# Tuning an antibody against ribosomal protein uS17

The target is the bacterial small ribosomal subunit protein uS17: MTDQIRTLQGRVVSDKMEKSMVVAIERVVKHPIYGKFIRRTTKLHVHDENNECGIGDVVEIRECRPLSKTKSWTLVRVVEKAIL

The starting antibody Fv, numbered sequentially along its heavy (H:) and light (L:) chains: VH: QVQLVQSGAEVKKPGSSVKVSCKASGGTLSSLIISWVRQAPGQGLEWMGWIYSLIDMENYAQKFQGRVIITADESSNTAYMELNSLKSEDTAVYYCAKLEYDTISFFGGPNAHYLDIWGQGTMVTVSS VL: DIVLTQTPLSLPVSLGDQASISCRSSQSLLTSDGSSGLHWYLQKPGQSPKLLIYKASNRASGVPDRFSGSGSGTDFTLKISRVEAEDLGVYFCSQGIYWDSITFGAGTKLELK

The predicted pose of the binder on its target:
């Protein structure tokens, strides 16, 4: 087995469905025309097999084969739990 | 194994634009993070930005923000770098390279990343 | 920006010599997994850069064991135990620890005396 599993970190913004969550990948970029900094967010639908995650958690996710129309990502681990 | 093959050399006039292509083989471009790096004659290396098209993300080095546009065409498995408003100091070899990493975080870090596979380079000459 | 300072900028050698190249970072390059995000590339004349060492000390695939990297945090060294003709060229250190930045040292030219 390869020992390189490439992951992304993101923050959970929704966990309303069983075994599913929405993870936000937020970044600050400079607008190409106006030059000021803006926030961009990509939201990914992520499989959470064991329902481990809650809103605000920082997680690692990886690409996987499609599990549904919108889920091609799966949870690798929880990096940081949100403080409730 | 992933290979990156770039378009041929170009000669451009000041004020014009150049668009360099980087075709991937041995892997799906959208799952790769493709960086662009340039090197002026006899000079060091300068990172320009990268694209991760699977999640519709691109990022540019501050020096090039507003002049560089990095795109990807998934149907041709090809990434592109366009540099606008060319000046003589933009004369350089332009490389595409695959970013390698264990984890990428856009709000955290630090996490290691590096360029493991490079294209052959594209010479762009901006005439005086 | 994280600045990398390489020394020396030129390193004349005879074949068979040991060679040592230093790279110092303006900021710590330690990463969350305990490694350092400092990497080494070789650019042979007329070629693109090629990865030699990643995360301070790991040799890339196909890189001979005469190349070794060491160091952590801010101070790093690349050593070549016995220089061969194919090792001549320019060596760059590079850092990548945050998503929005990659920087390079100015390079060290390894050349024959």
């Amino acid at each position: 087995m390869t020992d390189q599993i490439r992951t992304l970190q993101g923050r959970v913004v929704s966990d309303k469905m069983e075994k599913s969550m929405v993870v936000a990948i937020e970044r600050v970029v400079k607008h190409p025309i106006y030059g000021k900094f803006i926030r961009r967010t990509t939201k990914l639908h992520v499989h959470d097999e064991n329902n481990e995650c809650g809103i605000g958690d920082v997680v690692e996710i990886r690409e996987c084969r499609p599990l549904s129309k919108t889920k091609s990502w799966t949870l690798v681990r929880v990096v940081e739990k949100a403080i409730l | 194994q992933v290979q990156l093959v770039q378009s041929g050399a170009e000669v451009k006039k000041p004020g014009s634009s150049v668009k360099v292509s980087c075709k991937a083989s041995g892997g799906t471009l959208s799952s790769l993070i493709i960086s662009w790096v340039r090197q002026a004659p006899g000079q060091g290396l300068e990172w320009m930005g990268w694209i991760y098209s699977l999640i519709d993300m691109e990022n540019y080095a501050q020096k090039f923000q507003g002049r560089v546009i990095i795109t990807a065409d998934e149907s041709s498995n090809t990434a592109y770098m366009e540099l606008n408003s060319l000046k003589s100091e933009d004369t350089a070899v332009y490389y595409c390279a695959k970013l390698e990493y264990d984890t990428i975080s856009f709000f955290g870090g630090p996490n290691a990343h590096y360029l493991d596979i490079w294209g052959q380079g594209t010479m762009v000459t901006v005439s005086s | 920006d994280i600045v990398l300072t390489q020394t020396p900028l030129s390193l004349p050698v005879s074949l068979g010599d040991q060679a040592s190249i230093s790279c110092r970072s303006s900021q710590s390059l330690l990463t969350s997994d305990g490694s350092s995000g400092l990497h080494w590339y070789l650019q042979k004349p007329g070629q693109s850069p090629k990865l030699l060492i990643y995360k301070a000390s790991n040799r890339a695939s196909g890189v001979p064991d005469r190349f070794s990297g060491s160091g952590s945090g801010t101070d790093f060294t690349l050593k070549i135990s016995r220089v061969e003709a194919e090792d001549l060229g320019v060596y760059f250190c590079s850092q990548g620890i945050y998503w929005d930045s990659i920087t390079f040292g100015a390079g060290t030219k390894l050349e024959l005396k």

All structures and binding effects here are model predictions, and experiments might show something different.

## Trial 1: H:Met57 and H:Ile104

With glutamine in place of H:Met57 and asparagine in place of H:Ile104, the binder is predicted to grip far less tightly, and no reliable pose emerges. In CDR-H2, H:Met57 rests against the target's Arg27, while in CDR-H3, H:Ile104 pairs its backbone with Thr7 and Gln9. Both mutations make a hydrophobic side chain polar, and either could be responsible.

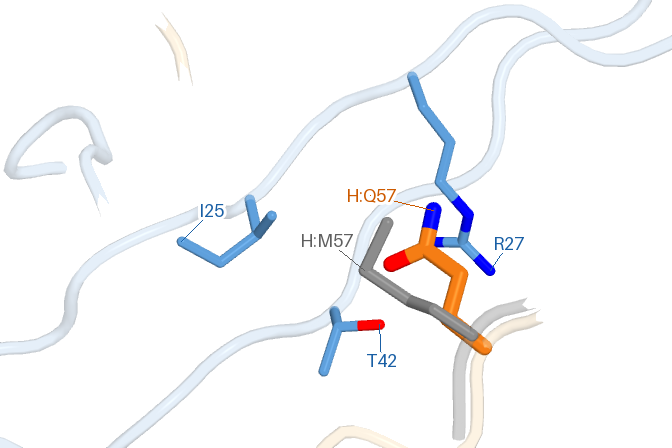
Glutamine in place of H:Met57, laid onto the earlier pose near Ile25, Arg27 and Thr42, with the old side chain gray, the new one orange and target residues blue. Here and below, any dashes link polar atoms that lie close in one sampled model; the description keeps to bonds found in a majority of the models.

## Trial 2: H:Ser31 and H:Ser105

The variant with tryptophan in place of H:Ser31 and methionine in place of H:Ser105 falls far below the working design in predicted binding. H:Ser31, in CDR-H1, hydrogen-bonds to the target's Glu63, and H:Ser105, in CDR-H3, to Gln9. The variant has no dependable pose, perhaps because bulky groups replace two small hydroxyl-bearing ones.

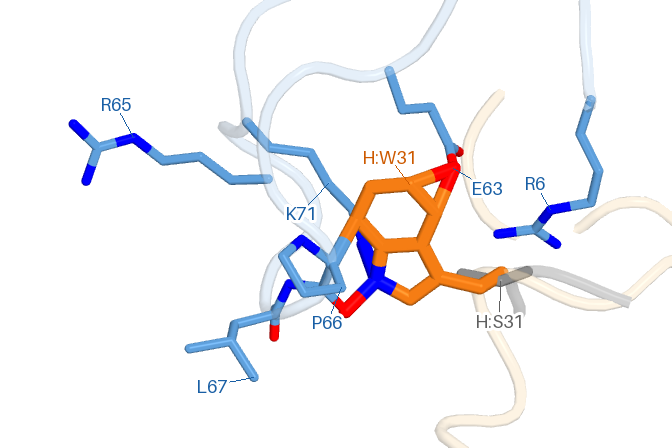
Tryptophan in place of H:Ser31, near the target's Arg6, Glu63 and Arg65.

## Trial 3: H:Asp102

In the computational screen, glutamate in place of H:Asp102 leaves binding about the same. This CDR-H3 residue holds the target's Thr7 through its backbone, so a longer side chain can keep those hydrogen bonds. Glutamate also leans on Gln4, to no clear benefit, and the starting sequence remains the working design.

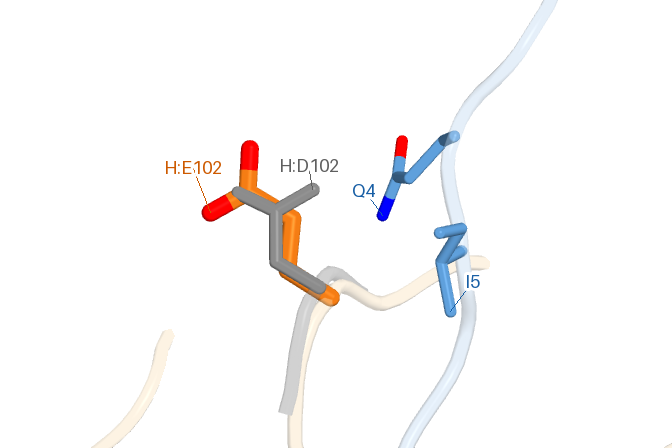
Glutamate in place of H:Asp102, beside the target's Gln4 and Ile5.

## Trial 4: H:Phe107

The predicted verdict on leucine in place of H:Phe107 is essentially unchanged binding. The CDR-H3 phenylalanine lies across the target's Gln9, Gly10 and Val58, whereas leucine settles against Glu26 and Arg27. One patch of packing apparently substitutes for another, so a ring seems optional. Phenylalanine stays.

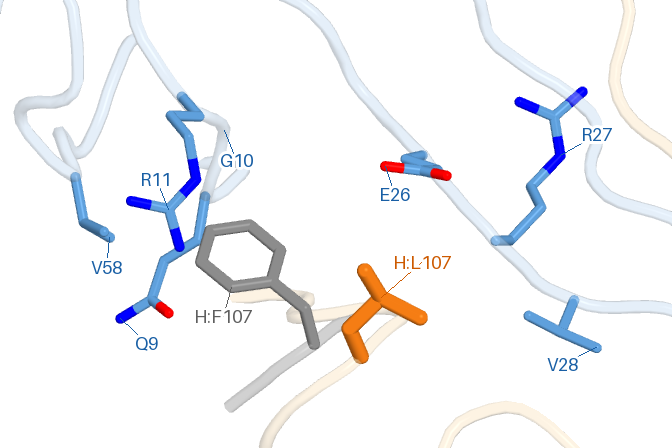
Leucine in place of H:Phe107, with the target's Gln9, Gly10, Glu26, Arg27 and Val58.

## Trial 5: H:Leu54

With valine in place of H:Leu54, the binder is predicted to grip more tightly. Leucine at this CDR-H2 position touches both Glu63 and Trp73 of the target, while valine touches only Trp73. The shorter side chain may help by keeping the hydrophobic contact without crowding a carboxylate. H:Val54 joins the working design.

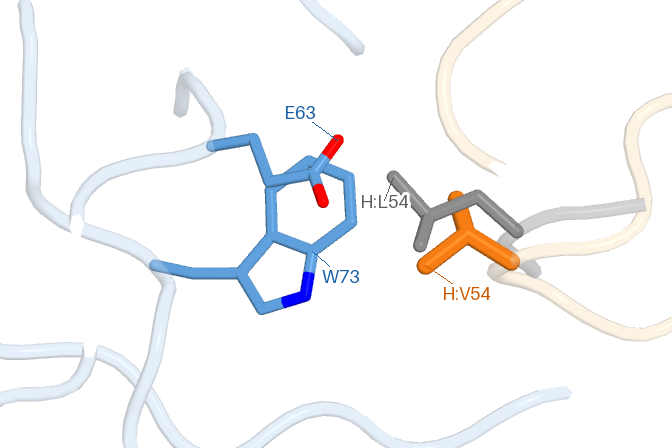
Valine in place of H:Leu54, next to the target's Glu63 and Trp73.

## Trial 6: H:Glu100 and H:Asp116

Serine in place of H:Glu100, with asparagine in place of H:Asp116, greatly underperforms the working design in modelled binding and yields no trustworthy pose. Both mutations remove a negative charge from CDR-H3. H:Glu100 forms a salt bridge with the target's Arg6, making it the natural suspect, though H:Asp116, which has no steady target contact, could support the loop's shape.

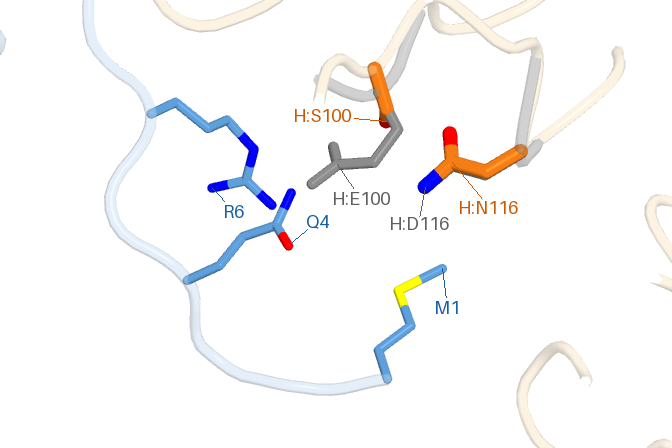
Serine in place of H:Glu100 and asparagine in place of H:Asp116, laid onto the earlier pose with the target's Met1, Gln4 and Arg6.

## Trial 7: H:Glu100 and H:Phe107

Phenylalanine in place of H:Glu100, with lysine in place of H:Phe107, is computed to weaken binding sharply. H:Phe100 rests on the target's Gln4, and the salt bridge to Arg6 is gone. H:Lys107 abandons the Gln9 patch for a salt bridge with Glu26. Other binder residues pick up Arg6, but H:Ile55 loses Leu8, Leu44 and Trp73. The new contacts seem a poor trade for the old.

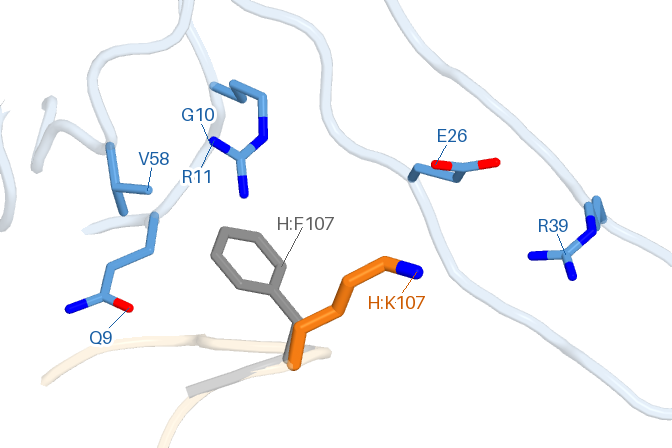
Lysine in place of H:Phe107, with the target's Gln9, Gly10, Glu26 and Val58.

## Trial 8: H:Val54 and H:Phe107

For methionine in place of H:Val54 and arginine in place of H:Phe107, the modelled verdict is greatly reduced binding. Methionine still meets the target's Trp73, but arginine gives up the ring's packing and sits near the like-charged Arg11. H:Ile55 also loses Trp73, and H:Phe106 loses Leu8. Repulsion and extra bulk could both contribute.

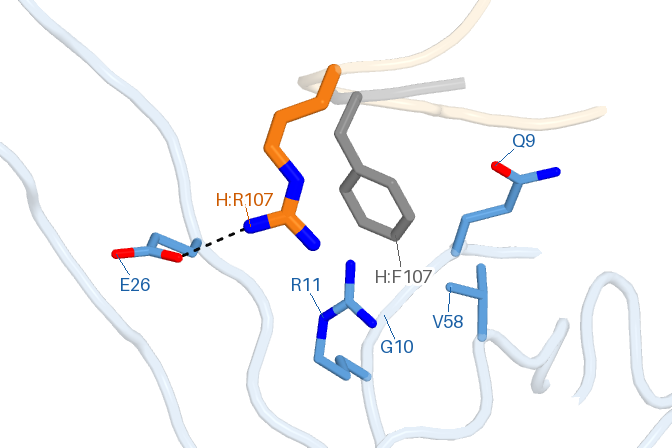
Arginine in place of H:Phe107, near the target's Gln9, Arg11 and Val58.

## Trial 9: H:Phe106

With tyrosine in place of H:Phe106, the predicted grip is far weaker, and no convincing pose is found. This CDR-H3 ring nestles among the target's Leu8, Ile25 and Arg27. Tyrosine adds only a hydroxyl, which suggests a snug, largely nonpolar site without room or a partner for it.

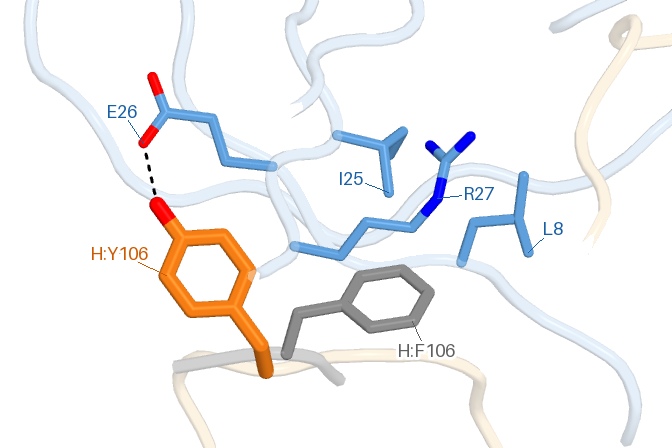
Tyrosine in place of H:Phe106, among the target's Leu8, Ile25 and Arg27.

## Trial 10: H:Ile55

The variant with asparagine in place of H:Ile55 trails the working design badly in predicted binding and lacks a reliable pose. From CDR-H2, isoleucine contacts the target's Leu8, Leu44 and Trp73, while its backbone hydrogen-bonds to Thr42. Asparagine is similar in size, but its amide is probably costly to strip of water in such oily surroundings.

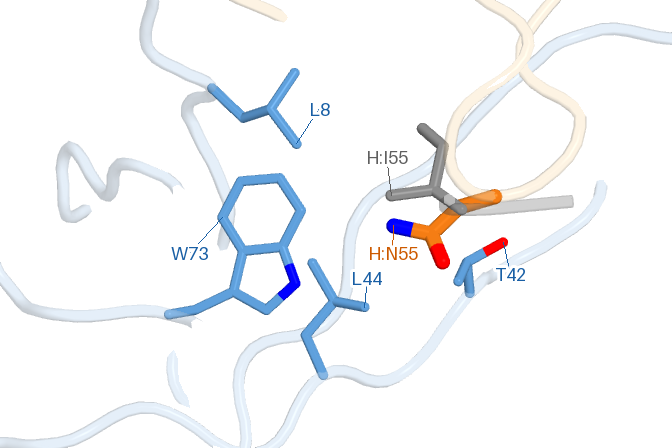
Asparagine in place of H:Ile55, with the target's Leu8, Thr42, Leu44 and Trp73.

## Trial 11: H:Asp102

Glutamate in place of H:Asp102, now alongside H:Val54, is predicted to leave binding about level. Both acids hydrogen-bond to the target's Gln4 and pair with the Thr7 backbone. Glutamate adds packing on Gln4 and further bonding to Thr7, but these seem to matter little, and aspartate stays.

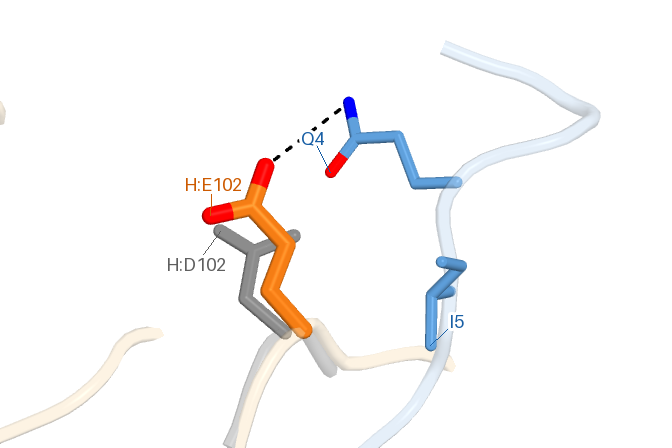
Glutamate in place of H:Asp102, near the target's Gln4 and Ile5.

## Trial 12: H:Asp102 and H:Gly109

For glutamate in place of H:Asp102 together with serine in place of H:Gly109, the computed verdict is improved binding. H:Glu102 keeps the target's Thr7 but drops the hydrogen bond to Gln4, and H:Ser109 grazes Gln9, where glycine had no steady contact. H:Phe107 gains Arg11, while H:Glu100 loses its packing on Arg6 but keeps the salt bridge.

Since glutamate alone is neutral, serine appears to make the difference, at least in this pairing. Its faint contact hardly explains the gain, but replacing a flexible glycine may steady CDR-H3. Both mutations enter the working design.

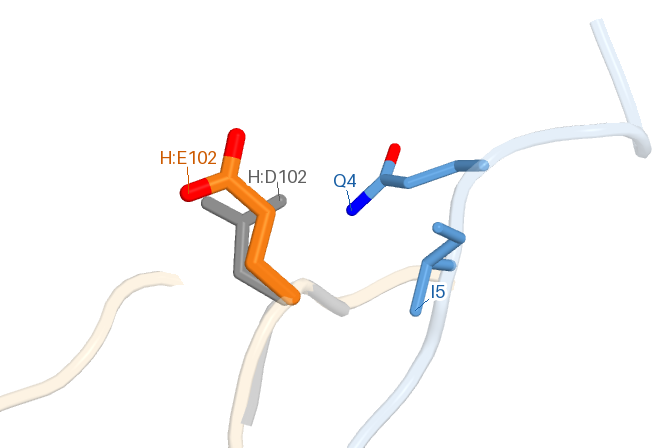
Glutamate in place of H:Asp102, shown with the target's Gln4 and Ile5.

## Trial 13: H:Tyr52 and H:Val54

With asparagine in place of H:Tyr52 and threonine in place of H:Val54, the binder is expected to grip less tightly. Tyrosine brushes the target's Glu63 and Trp73, whereas asparagine makes no lasting contact. Threonine still meets Trp73. H:Met57 gains Ile25 and H:Glu58 gains Arg27, but H:Ile55 loses Leu8 and Thr42, and H:Ser31 loses Glu63. The more polar pair may reseat CDR-H2 unfavorably.

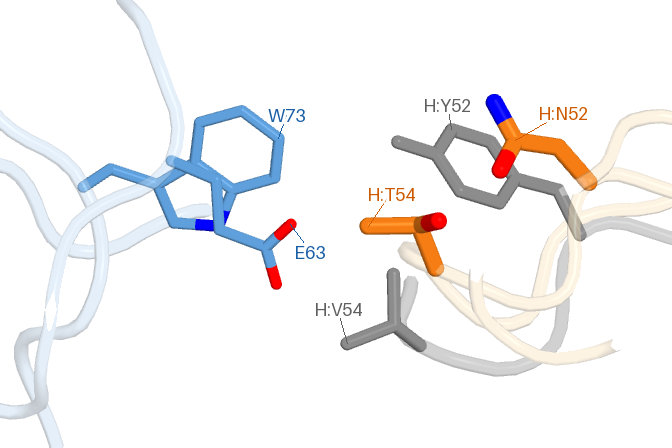
Asparagine in place of H:Tyr52 and threonine in place of H:Val54, near the target's Glu63 and Trp73.

## Trial 14: H:Tyr101

The variant with arginine in place of H:Tyr101 falls far short of the working design in computed binding. Both side chains lie against the target's Arg6, but arginine brings a like charge to a spot where CDR-H3 already has H:Lys98 nearby. Repulsion is the likely cost. H:Thr103 also shifts its packing from Gln9 to Thr7.

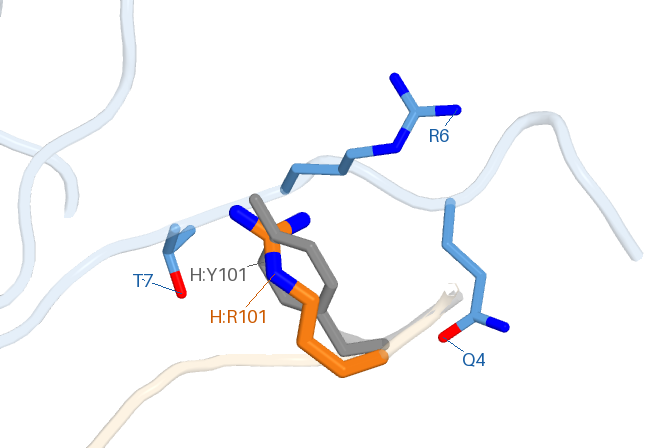
Arginine in place of H:Tyr101, beside the target's Gln4, Arg6 and Thr7.

## Trial 15: H:Phe106 and H:Asp116

In the computational screen, serine in place of H:Phe106 with asparagine in place of H:Asp116 weakens binding greatly. Serine only skims the target's Gln9, Ile25 and Glu26, and neither residue at H:116 holds the target. Despite new CDR-H2 contacts with Ile25 and Arg27, H:Val54 loses Trp73, H:Ile55 loses Leu8 and H:Ser31 loses Glu63. Vacating the ring's site is a plausible cause, though H:Asn116 may contribute.

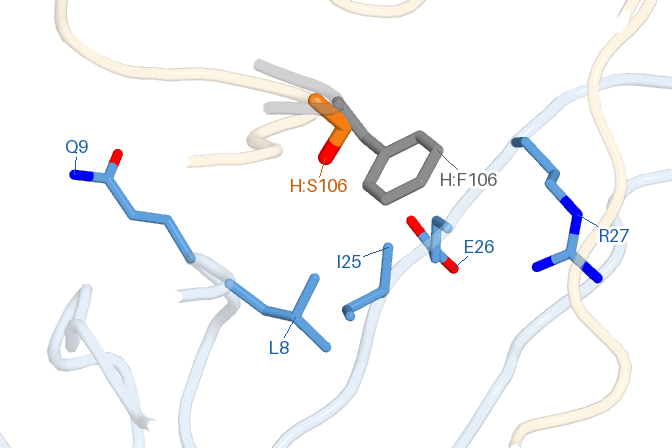
Serine in place of H:Phe106, with the target's Leu8, Ile25 and Arg27.

## Trial 16: H:Ser31

The predicted verdict on threonine in place of H:Ser31 is reduced binding. Serine hydrogen-bonds to the target's Glu63, which threonine scarcely reaches. The hydroxyl is still there, so the added methyl may keep it from lining up with the carboxylate.

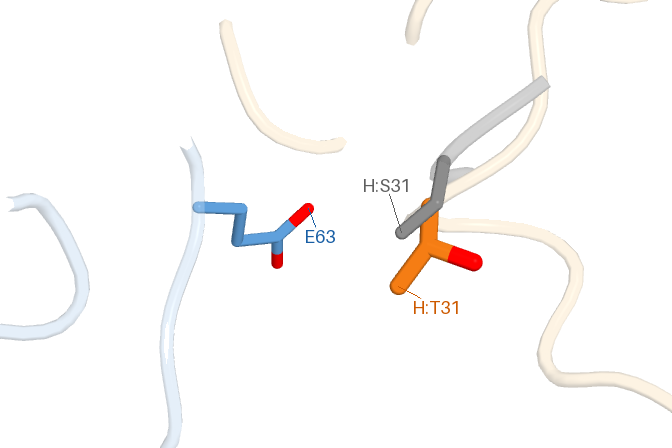
Threonine in place of H:Ser31, next to the target's Glu63.

## Trial 17: H:Glu102 and H:Thr103

With aspartate in place of H:Glu102 and serine in place of H:Thr103, the modelled grip is weaker. Aspartate regains the target's Gln4 and keeps the backbone pairing with Thr7, and H:Glu100 again leans on Arg6. Serine preserves threonine's hydrogen bond to Thr7 but loses its packing on Gln9. The missing methyl may matter, although the two mutations cannot be separated here.

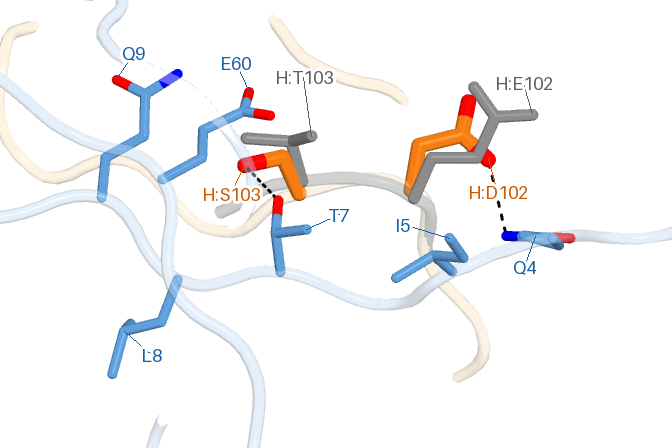
Aspartate in place of H:Glu102 and serine in place of H:Thr103, with the target's Gln4, Thr7 and Gln9.

## Trial 18: H:Ser105 and H:Phe107

Histidine in place of H:Ser105, with asparagine in place of H:Phe107, lags far behind the working design in predicted binding and gives no credible pose. Serine hydrogen-bonds to the target's Gln9, and phenylalanine covers Gln9, Gly10, Arg11 and Val58. Histidine may be too bulky, asparagine too small and polar, or both.

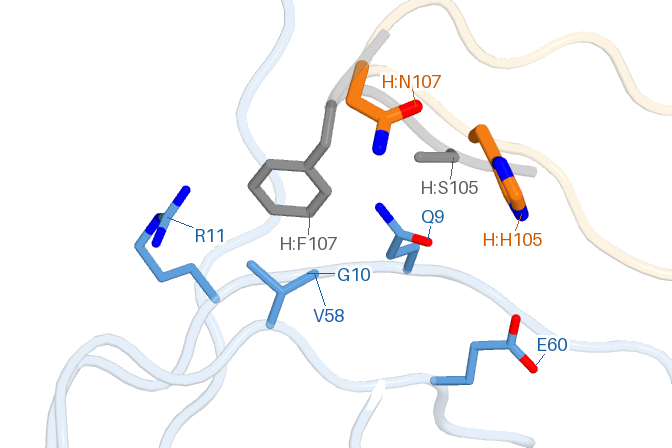
Histidine in place of H:Ser105 and asparagine in place of H:Phe107, near the target's Gln9, Arg11 and Val58.

## What uS17 wants from a binder

The best design comes from trial 12 and carries H:Val54, H:Glu102 and H:Ser109. It is predicted to bind far better than the start, with moderate confidence in the modelled interface.

Its sequence: VH: QVQLVQSGAEVKKPGSSVKVSCKASGGTLSSLIISWVRQAPGQGLEWMGWIYSVIDMENYAQKFQGRVIITADESSNTAYMELNSLKSEDTAVYYCAKLEYETISFFGSPNAHYLDIWGQGTMVTVSS VL: DIVLTQTPLSLPVSLGDQASISCRSSQSLLTSDGSSGLHWYLQKPGQSPKLLIYKASNRASGVPDRFSGSGSGTDFTLKISRVEAEDLGVYFCSQGIYWDSITFGAGTKLELK

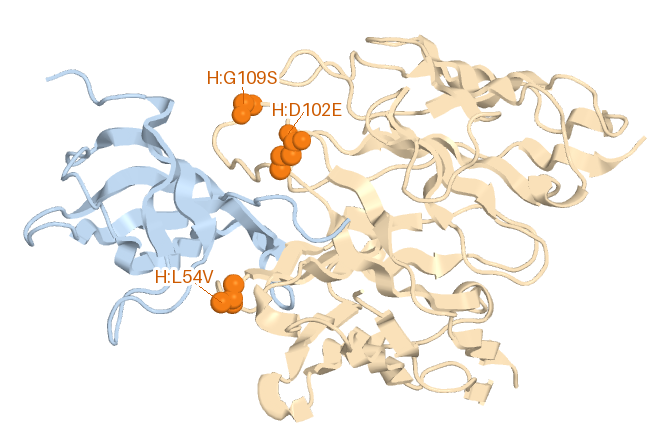
The final complex, with the target pale blue, the binder pale orange and side chains that differ from the start as orange spheres.

The predictions favor a hydrophobic core around the target's Leu8, with H:Ile55 reaching Leu44 and Trp73, H:Phe106 reaching Ile25 and Arg27, and a compact valine at H:54 against Trp73. H:Met57 and L:Trp99 also rest on Arg27, while H:107 accepts phenylalanine or leucine.

Alongside this core, the backbones of H:Glu102 and H:Ile104 pair with the target's Thr7 and Gln9, and serine is preferred to glycine at H:109, at least with H:Glu102. The favored designs keep small hydroxyl-bearing residues: H:Ser31 for Glu63, H:Thr103 for Thr7 and H:Ser105 for Gln9. They meet Arg6 with an acid at H:100 and a neutral ring at H:101.

The predictions argue most clearly against polar groups at H:55 or H:106, positive charge at H:101 and extra bulk at H:31. Charged or polar residues at H:107 and larger ones at H:105 also look risky, though those appear only in paired mutations.